# Fitting a nanobody to a bacterial plasmid stabilization protein

This site on a bacterial plasmid stabilization protein poses a mixed chemical problem. Leucine, proline and tryptophan offer greasy surface, but they lie among charged side chains and exposed backbone. A binder has to cover the former while satisfying the polar groups it takes away from water.

Target sequence: MPRYELLLEPEVHEARKRLPGHVRQRVKRAIDELADTPRPAGSHDVDVTGLDVPAGIELRRLRMDVWRILYAVSDGDGWVWVLAIRRRPPYDYEDLAEIVARLR

Starting nanobody: EVQLVESGGGVVQPGGSLRLSCAASGFTISTYFMYWYRQAAGIERELIASISFNGGTYYVDSVKGRFTISRDNSENTMYLQMNSLRAEDTGLYYCATQRRGGSWGDLVWGQGTLVTVSS

In silico complex, binder last:
Amino acid sequence: MPRYELLLEPEVHEARKRLPGHVRQRVKRAIDELADTPRPAGSHDVDVTGLDVPAGIELRRLRMDVWRILYAVSDGDGWVWVLAIRRRPPYDYEDLAEIVARLR
Amino acid sequence: EVQLVESGGGVVQPGGSLRLSCAASGFTISTYFMYWYRQAAGIERELIASISFNGGTYYVDSVKGRFTISRDNSENTMYLQMNSLRAEDTGLYYCATQRRGGSWGDLVWGQGTLVTVSS
Repeated sequence: MPRYELLLEPEVHEARKRLPGHVRQRVKRAIDELADTPRPAGSHDVDVTGLDVPAGIELRRLRMDVWRILYAVSDGDGWVWVLAIRRRPPYDYEDLAEIVARLR
Repeated sequence: EVQLVESGGGVVQPGGSLRLSCAASGFTISTYFMYWYRQAAGIERELIASISFNGGTYYVDSVKGRFTISRDNSENTMYLQMNSLRAEDTGLYYCATQRRGGSWGDLVWGQGTLVTVSS
């Protein structure tokens, strides 16, 4: 199965330095594995009702305890774009429009 | 084989301007995230700006409105226009990119170009 190219928002690169060490290793493994398995068990579609998500791009989240990894998948272009690492809700509605705007 | 080479650093007075360049070889910059980092003496490198593969830009608060990242895909070169320079902007400036096929945290770095802001 072809591996997806892993693309990381700059804030995701910088978040690595701020995560507790045990969380960081789990998050690193989860992010790295998205390149091979972009829709792993424990991930779900993000509700984008009313948002202008580009065609062919699917917004998803992966849950890890109190943490969420928000990412986008383009099967047509062959990439996974990791957009944010958030502690549990309410991240979905306060900044989701801003995140979706970056996809354009 | 992949190389990033920064240039354009120098000595400038507060309030002055410099334009940094990052010439890339061995890959095409328009398919990658490209980053500018800076490192002041005794401090860890910090991200200051980025440009995404689709042209979106990001700046940290300390440089917003003063610095502008851009790229010229025909020259395979990224730029950082730095205006209204301050003493706190002094440091080594690095360009960086994600290594293709690499893991979270794997960046490819240039060797840096020195910017000194002093009166």

All structures and outcomes here are computed predictions, not experimental measurements. Numbering runs sequentially along each chain rather than following an antibody scheme. Every replacement is made in the binder, on the running best, and only improvements are carried forward. CDR1, CDR2 and CDR3 are the nanobody's binding loops.

## CDR1 and CDR3 beside the target's helices

Problem: Does Tyr35→Lys give this binder better predicted affinity than the starting design has?

Solution: No, far poorer predicted affinity. In CDR1, Tyr35 hydrogen-bonds to the target's Leu8 backbone and His13 while resting against its Pro10 and His13. The lysine variant cannot be placed reliably. A flexible, charged chain probably cannot stand in for both ring and hydroxyl.

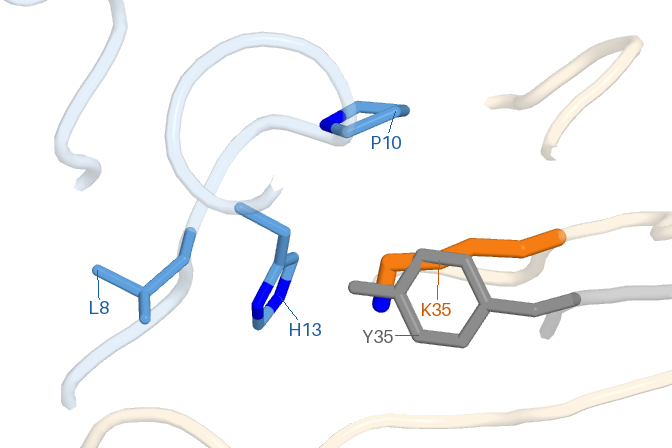
Tyr35→Lys, with the old side chain in gray, the new in orange, and target Leu8, Pro10 and His13 in blue. Dashes in these pictures mark polar contacts in a single prediction; the discussion ignores those that don't recur across predictions.

Problem: Is predicted binding diminished in the Ser103→Met variant?

Solution: No, it is modelled as about the same, and serine stays. Either side chain at this CDR3 position lies against target Asp32, so methionine's extra length seems to add little.

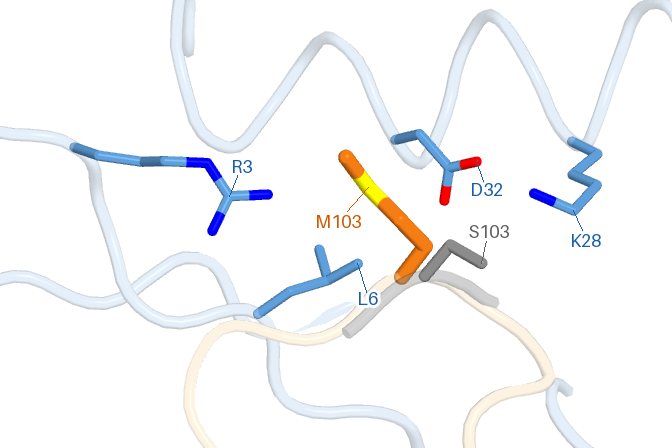
Ser103→Met with target Arg3, Leu6, Lys28 and Asp32.

## The CDR2 face and the CDR3 loop

Problem: Does Phe53→Val make the binder bind better in the model?

Solution: Yes, predicted binding goes up, and this variant becomes the running best. In CDR2, valine keeps phenylalanine's contacts with target Leu7 and Trp81 but gives up target Trp79. Binder Ser52 and Asn54 now reach Trp81, and Asn54 moves its hydrogen bond from the backbone of target Arg102 to that of Leu103. The smaller side chain may let the loop settle closer.

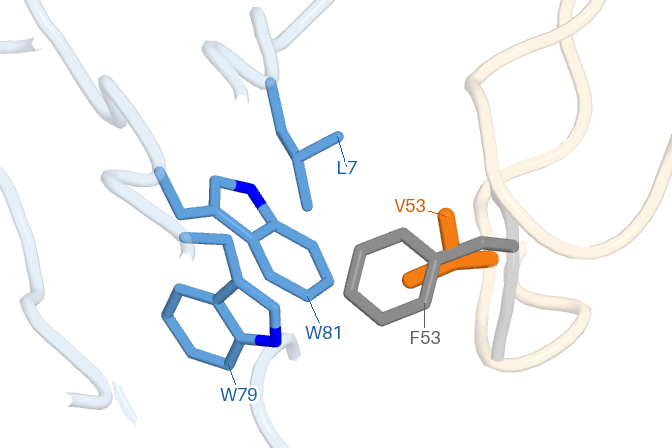
Phe53→Val with target Leu7, Trp79 and Trp81.

Problem: Does Ser52→Thr compromise predicted binding relative to the running best?

Solution: Yes, severely. Ser52 of CDR2 touches target Trp81, and the threonine variant has no dependable modelled placement. The added methyl group may be awkward in this particular design, but the contacts do not establish why.

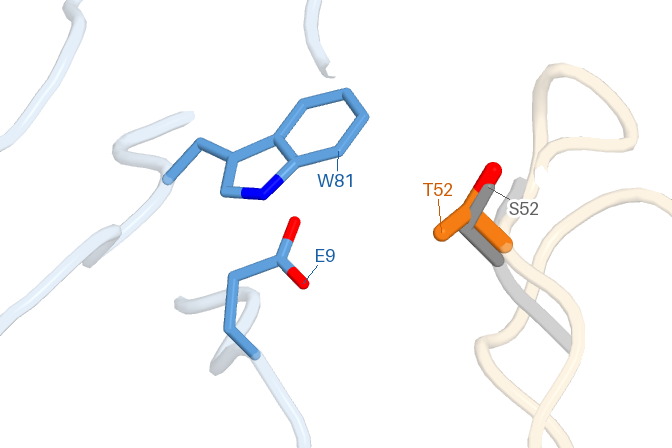
Ser52→Thr with target Glu9 and Trp81.

Problem: How would Gly102→Leu change the binder's engagement with the target?

Solution: It greatly weakens predicted engagement. Gly102 in CDR3 only grazes target Arg3 and Leu6, yet with leucine the complex becomes uncertain. Glycine permits backbone angles that other residues resist, and the loop may need them.

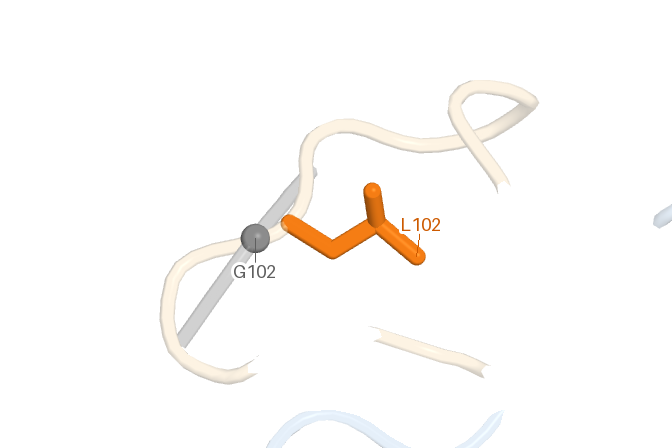
Gly102→Leu, with no target residue near enough to be drawn.

Problem: Rate Tyr58→Val for predicted binding: helps, hurts, or neutral?

Solution: Hurts, by a wide margin. The ring of CDR2's Tyr58 lies against target Pro10, which valine hardly reaches. Aromatic rings pair well with proline, and that loss apparently outweighs new hydrogen bonds from binder Asn54 to the backbone of target Arg102 and Arg104.

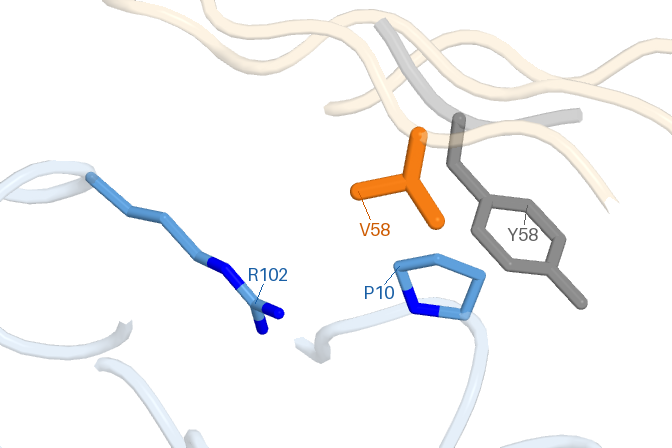
Tyr58→Val with target Pro10 and Arg102.

Problem: Does Ser103→Pro give better predicted affinity than the running best has?

Solution: No, much poorer predicted affinity. In the running best, Ser103 merely brushes target Lys28 and Asp32, and the proline variant yields no trustworthy complex. Since methionine is tolerated here, proline's constraint on the CDR3 backbone is a likelier cause than size.

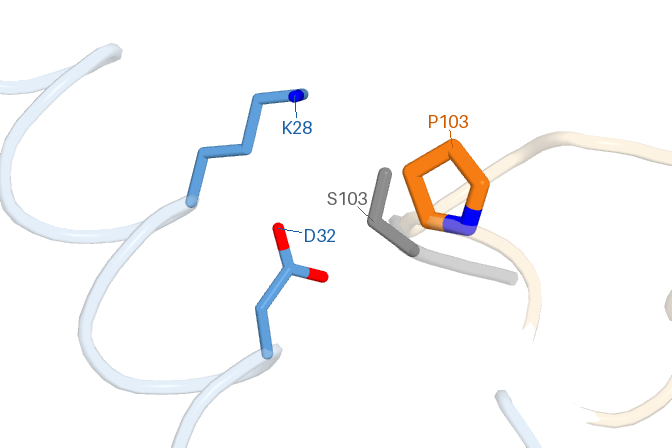
Ser103→Pro with target Lys28 and Asp32.

## Along the target's N-terminal stretch

Problem: Is predicted binding diminished in the Tyr32→Trp variant?

Solution: Yes, sharply. Tyr32 in CDR1 touches and hydrogen-bonds to target Glu5. Tryptophan touches target Glu5 and Leu7 but makes no such bond, and binder Asn54 loses contact with target Trp81. More greasy surface seems a poor trade for a polar partner to the carboxylate.

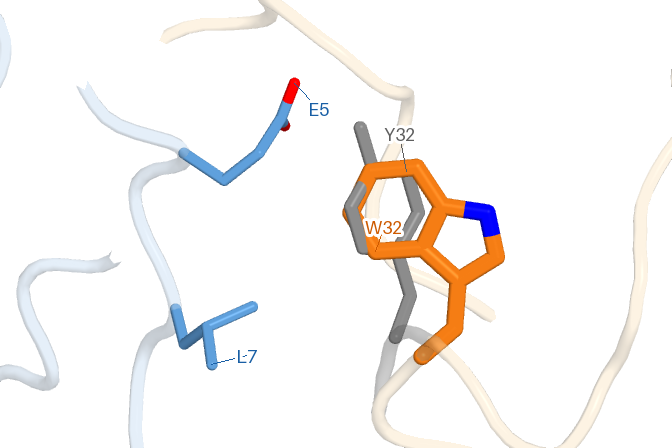
Tyr32→Trp with target Glu5 and Leu7.

Problem: Does Tyr32→Lys make the binder bind better in the model?

Solution: Yes, predicted binding rises, and Lys32 joins Val53 in the running best. The hydrogen bond to target Glu5 becomes a salt bridge, a pairing of opposite charges that plausibly explains the gain. Binder Arg100 also gains a salt bridge to Glu5, and binder Ser103 a hydrogen bond to target Asp32.

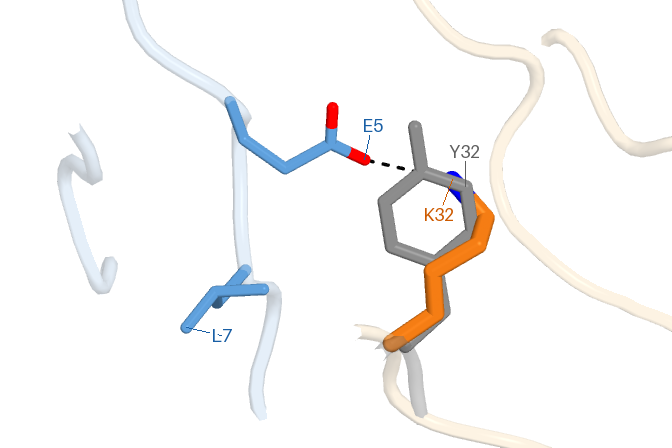
Tyr32→Lys with target Glu5 and Leu7.

Problem: Does Ser50→Lys compromise predicted binding relative to the running best?

Solution: Yes, it compromises it badly. Ser50 in CDR2 sits against target Pro10, and the lysine variant cannot be positioned with confidence. Although target Glu9 and Glu11 are nearby, there is probably too little room for a long, charged chain.

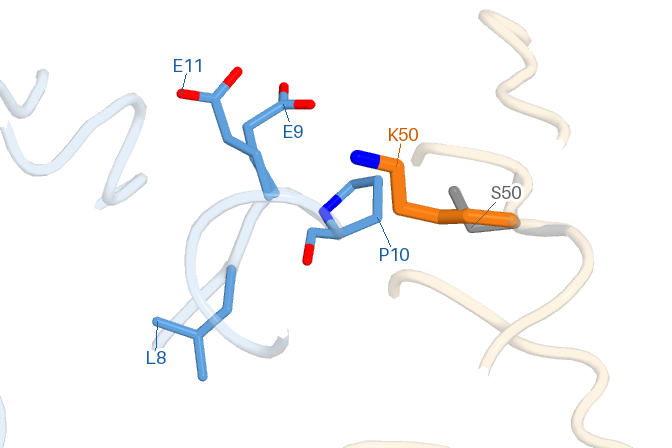
Ser50→Lys, laid onto the earlier design's pose, with target Leu8, Glu9, Pro10 and Glu11.

Problem: How would Phe33→Trp change the binder's engagement with the target?

Solution: It weakens predicted engagement drastically. Phe33 in CDR1 nestles among target Leu7, Leu8, Glu9, Pro10 and Trp81. No reliable arrangement emerges with tryptophan, suggesting that the larger ring system overfills a snug space.

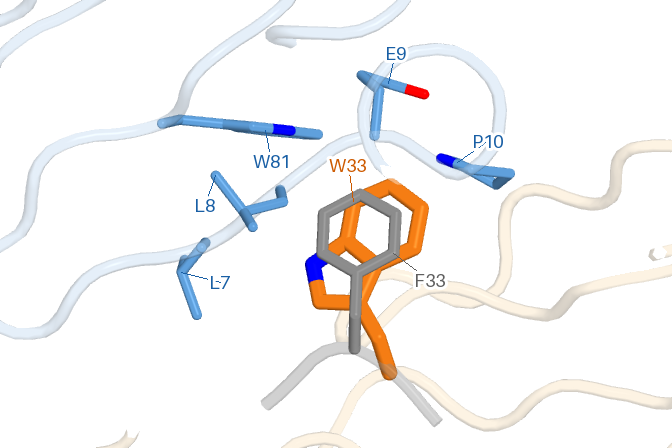
Phe33→Trp with target Leu7, Leu8, Glu9, Pro10 and Trp81.

Problem: Rate Gly101→Pro for predicted binding: helps, hurts, or neutral?

Solution: Hurts greatly. The backbone of Gly101 in CDR3 hydrogen-bonds to target Arg3, whereas the proline variant's placement is unresolved. Proline lacks an amide hydrogen and stiffens the chain, and either could disrupt this loop.

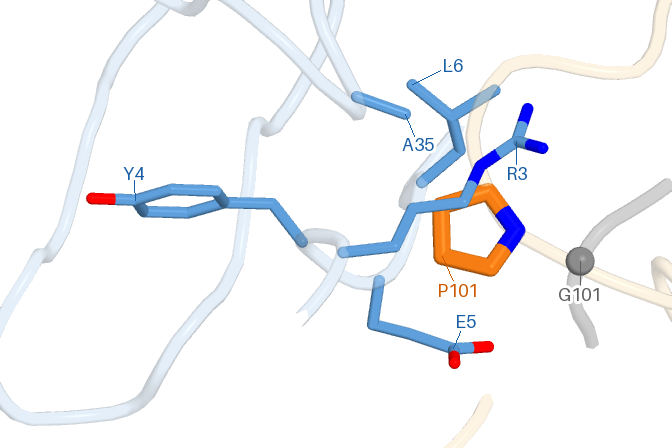
Gly101→Pro, laid onto the earlier design's pose, with target Arg3, Tyr4, Glu5, Leu6 and Ala35.

Problem: Does Tyr58→Phe give better predicted affinity than the running best has?

Solution: No, about equal predicted affinity, so tyrosine stays. Phenylalanine preserves the contact with target Pro10. Together with the valine result, this suggests that the ring matters and the hydroxyl is dispensable.

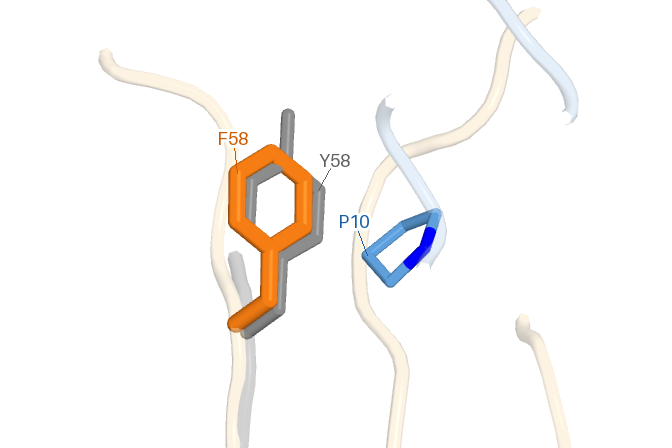
Tyr58→Phe with target Pro10.

Problem: Is predicted binding diminished in the Tyr35→Val variant?

Solution: Yes, greatly diminished. Valine touches target Pro10 but cannot make tyrosine's hydrogen bonds to the target's Leu8 backbone and His13. Binder Phe33 also loses contact with target Leu7, Glu9 and Trp81. As the lysine variant suggests too, this position appears to need a hydroxyl held out on a rigid ring.

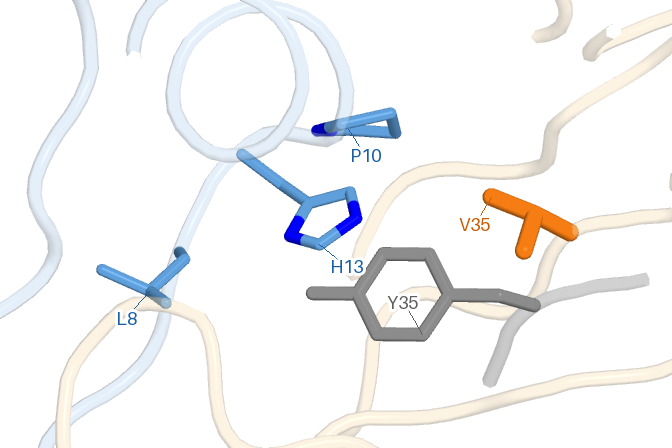
Tyr35→Val with target Leu8, Pro10 and His13.

Problem: Does Lys32→Arg make the binder bind better in the model?

Solution: No, it is predicted to bind far worse. Arginine keeps the positive charge but loses the salt bridge to target Glu5 and only skims target Leu7. Charge alone seems insufficient, and lysine's slimmer tip may be easier to aim at the carboxylate.

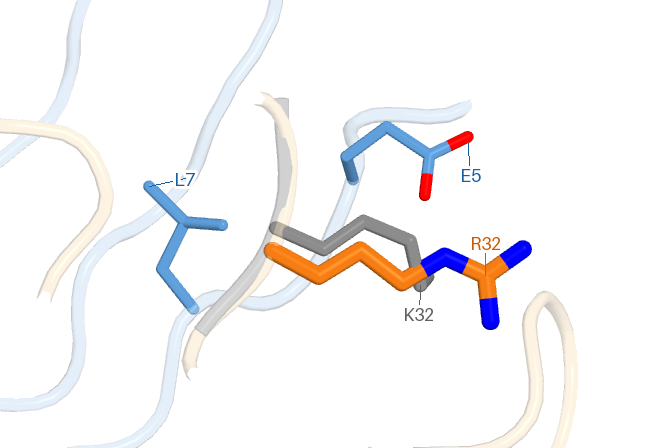
Lys32→Arg with target Glu5 and Leu7.

Problem: Does Phe33→Tyr compromise predicted binding relative to the running best?

Solution: Yes, heavily. Adding just a hydroxyl to the ring that lies against target Leu7 through Pro10 and Trp81 leaves the complex in doubt. As with tryptophan, crowding is plausible, and the hydroxyl might also be buried without a partner.

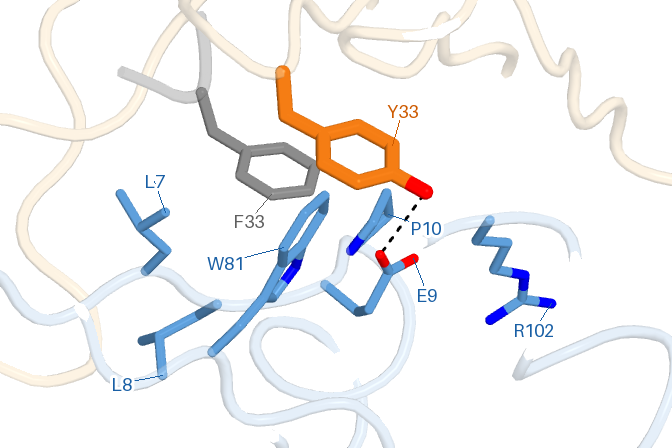
Phe33→Tyr with target Leu7, Leu8, Glu9, Pro10, Trp81 and Arg102.

## Around target Asp32 and Trp81

Problem: How would Ser103→Asp change the binder's engagement with the target?

Solution: It strongly weakens predicted engagement. In the running best, Ser103 now hydrogen-bonds to target Lys28 and Asp32. Aspartate loses those bonds and puts a negative charge beside Asp32, so repulsion is the likely cause. Binder Gln98 also slips off target Leu8.

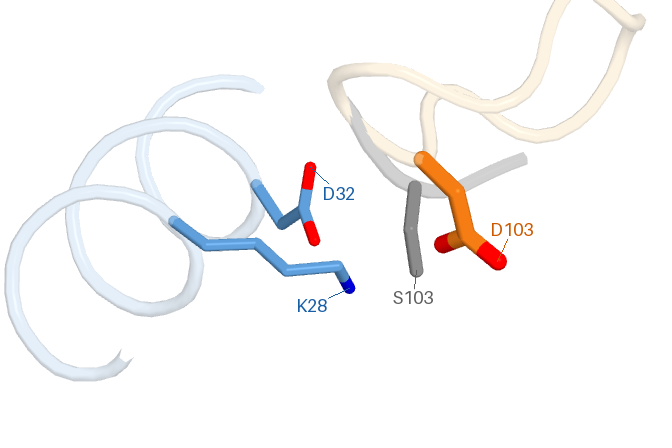
Ser103→Asp with target Lys28 and Asp32.

Problem: Rate Ser52→Thr, made on the current running best, for predicted binding: helps, hurts, or neutral?

Solution: Helps, and the replacement is kept. Threonine touches target Trp81 as serine does. The backbone of binder Thr57 gains a hydrogen bond to target Arg102, and binder Trp104 reaches target Leu19, while binder Ser50 and Val53 let go of target Pro10 and Trp81, respectively.

The same replacement fares far worse on the earlier design, which differs only in having Tyr32 instead of Lys32. Its effect therefore seems to depend on context, though the contacts do not reveal how.

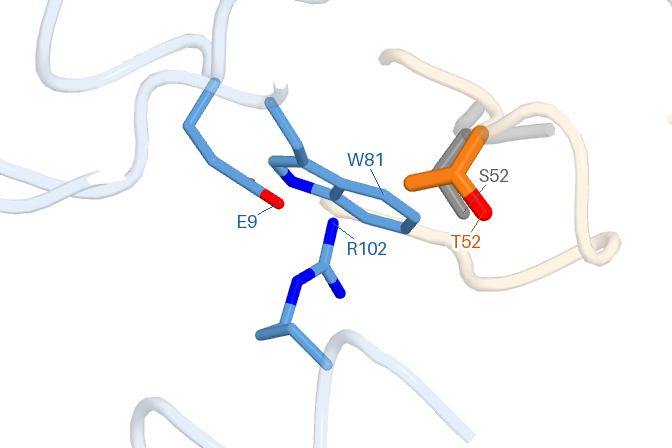
Ser52→Thr with target Glu9, Trp81 and Arg102.

## The whole interface

The best design overall carries Tyr32→Lys + Ser52→Thr + Phe53→Val. It is predicted to bind far better than the start, and its interface is modelled with confidence.

Final sequence: EVQLVESGGGVVQPGGSLRLSCAASGFTISTKFMYWYRQAAGIERELIASITVNGGTYYVDSVKGRFTISRDNSENTMYLQMNSLRAEDTGLYYCATQRRGGSWGDLVWGQGTLVTVSS

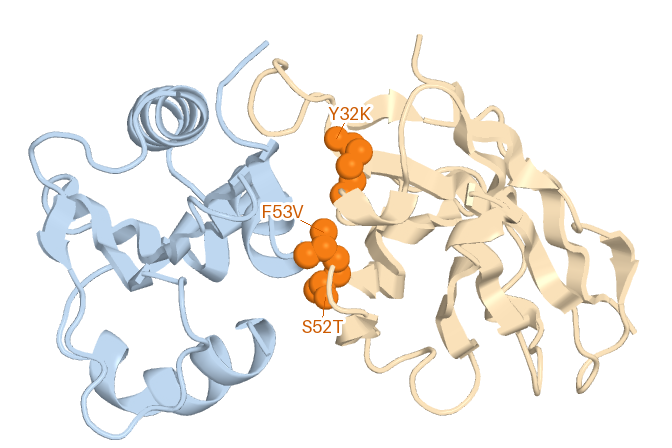
The final complex, with the target in pale blue, the binder in pale orange, and the side chains that differ from the start as orange spheres.

In CDR1, the predictions favor lysine at 32 to pair with target Glu5, phenylalanine at 33 against the target's N-terminal strand and Trp81, and tyrosine at 35 to bond with the target's Leu8 backbone and His13. In CDR2, they favor a compact valine at 53, an aromatic ring at 58 over target Pro10, and threonine at 52 when Lys32 is present.

In CDR3, they favor keeping the glycines at 101 and 102 and an uncharged, non-proline residue at 103. Binder Arg100 pairs with target Glu5, and binder Trp104 occupies a largely greasy patch including target Val12, Leu19, Val27, Ile31 and Ile85. Both look important, though no variant tests them.

The predictions disfavor lysine at 35 or 50, valine at 35 or 58, leucine at 102, proline at 101 or 103, and a negative charge beside target Asp32. They also warn against trusting chemical resemblance, since tryptophan or arginine at 32, and tyrosine or tryptophan at 33, all carry a large predicted cost.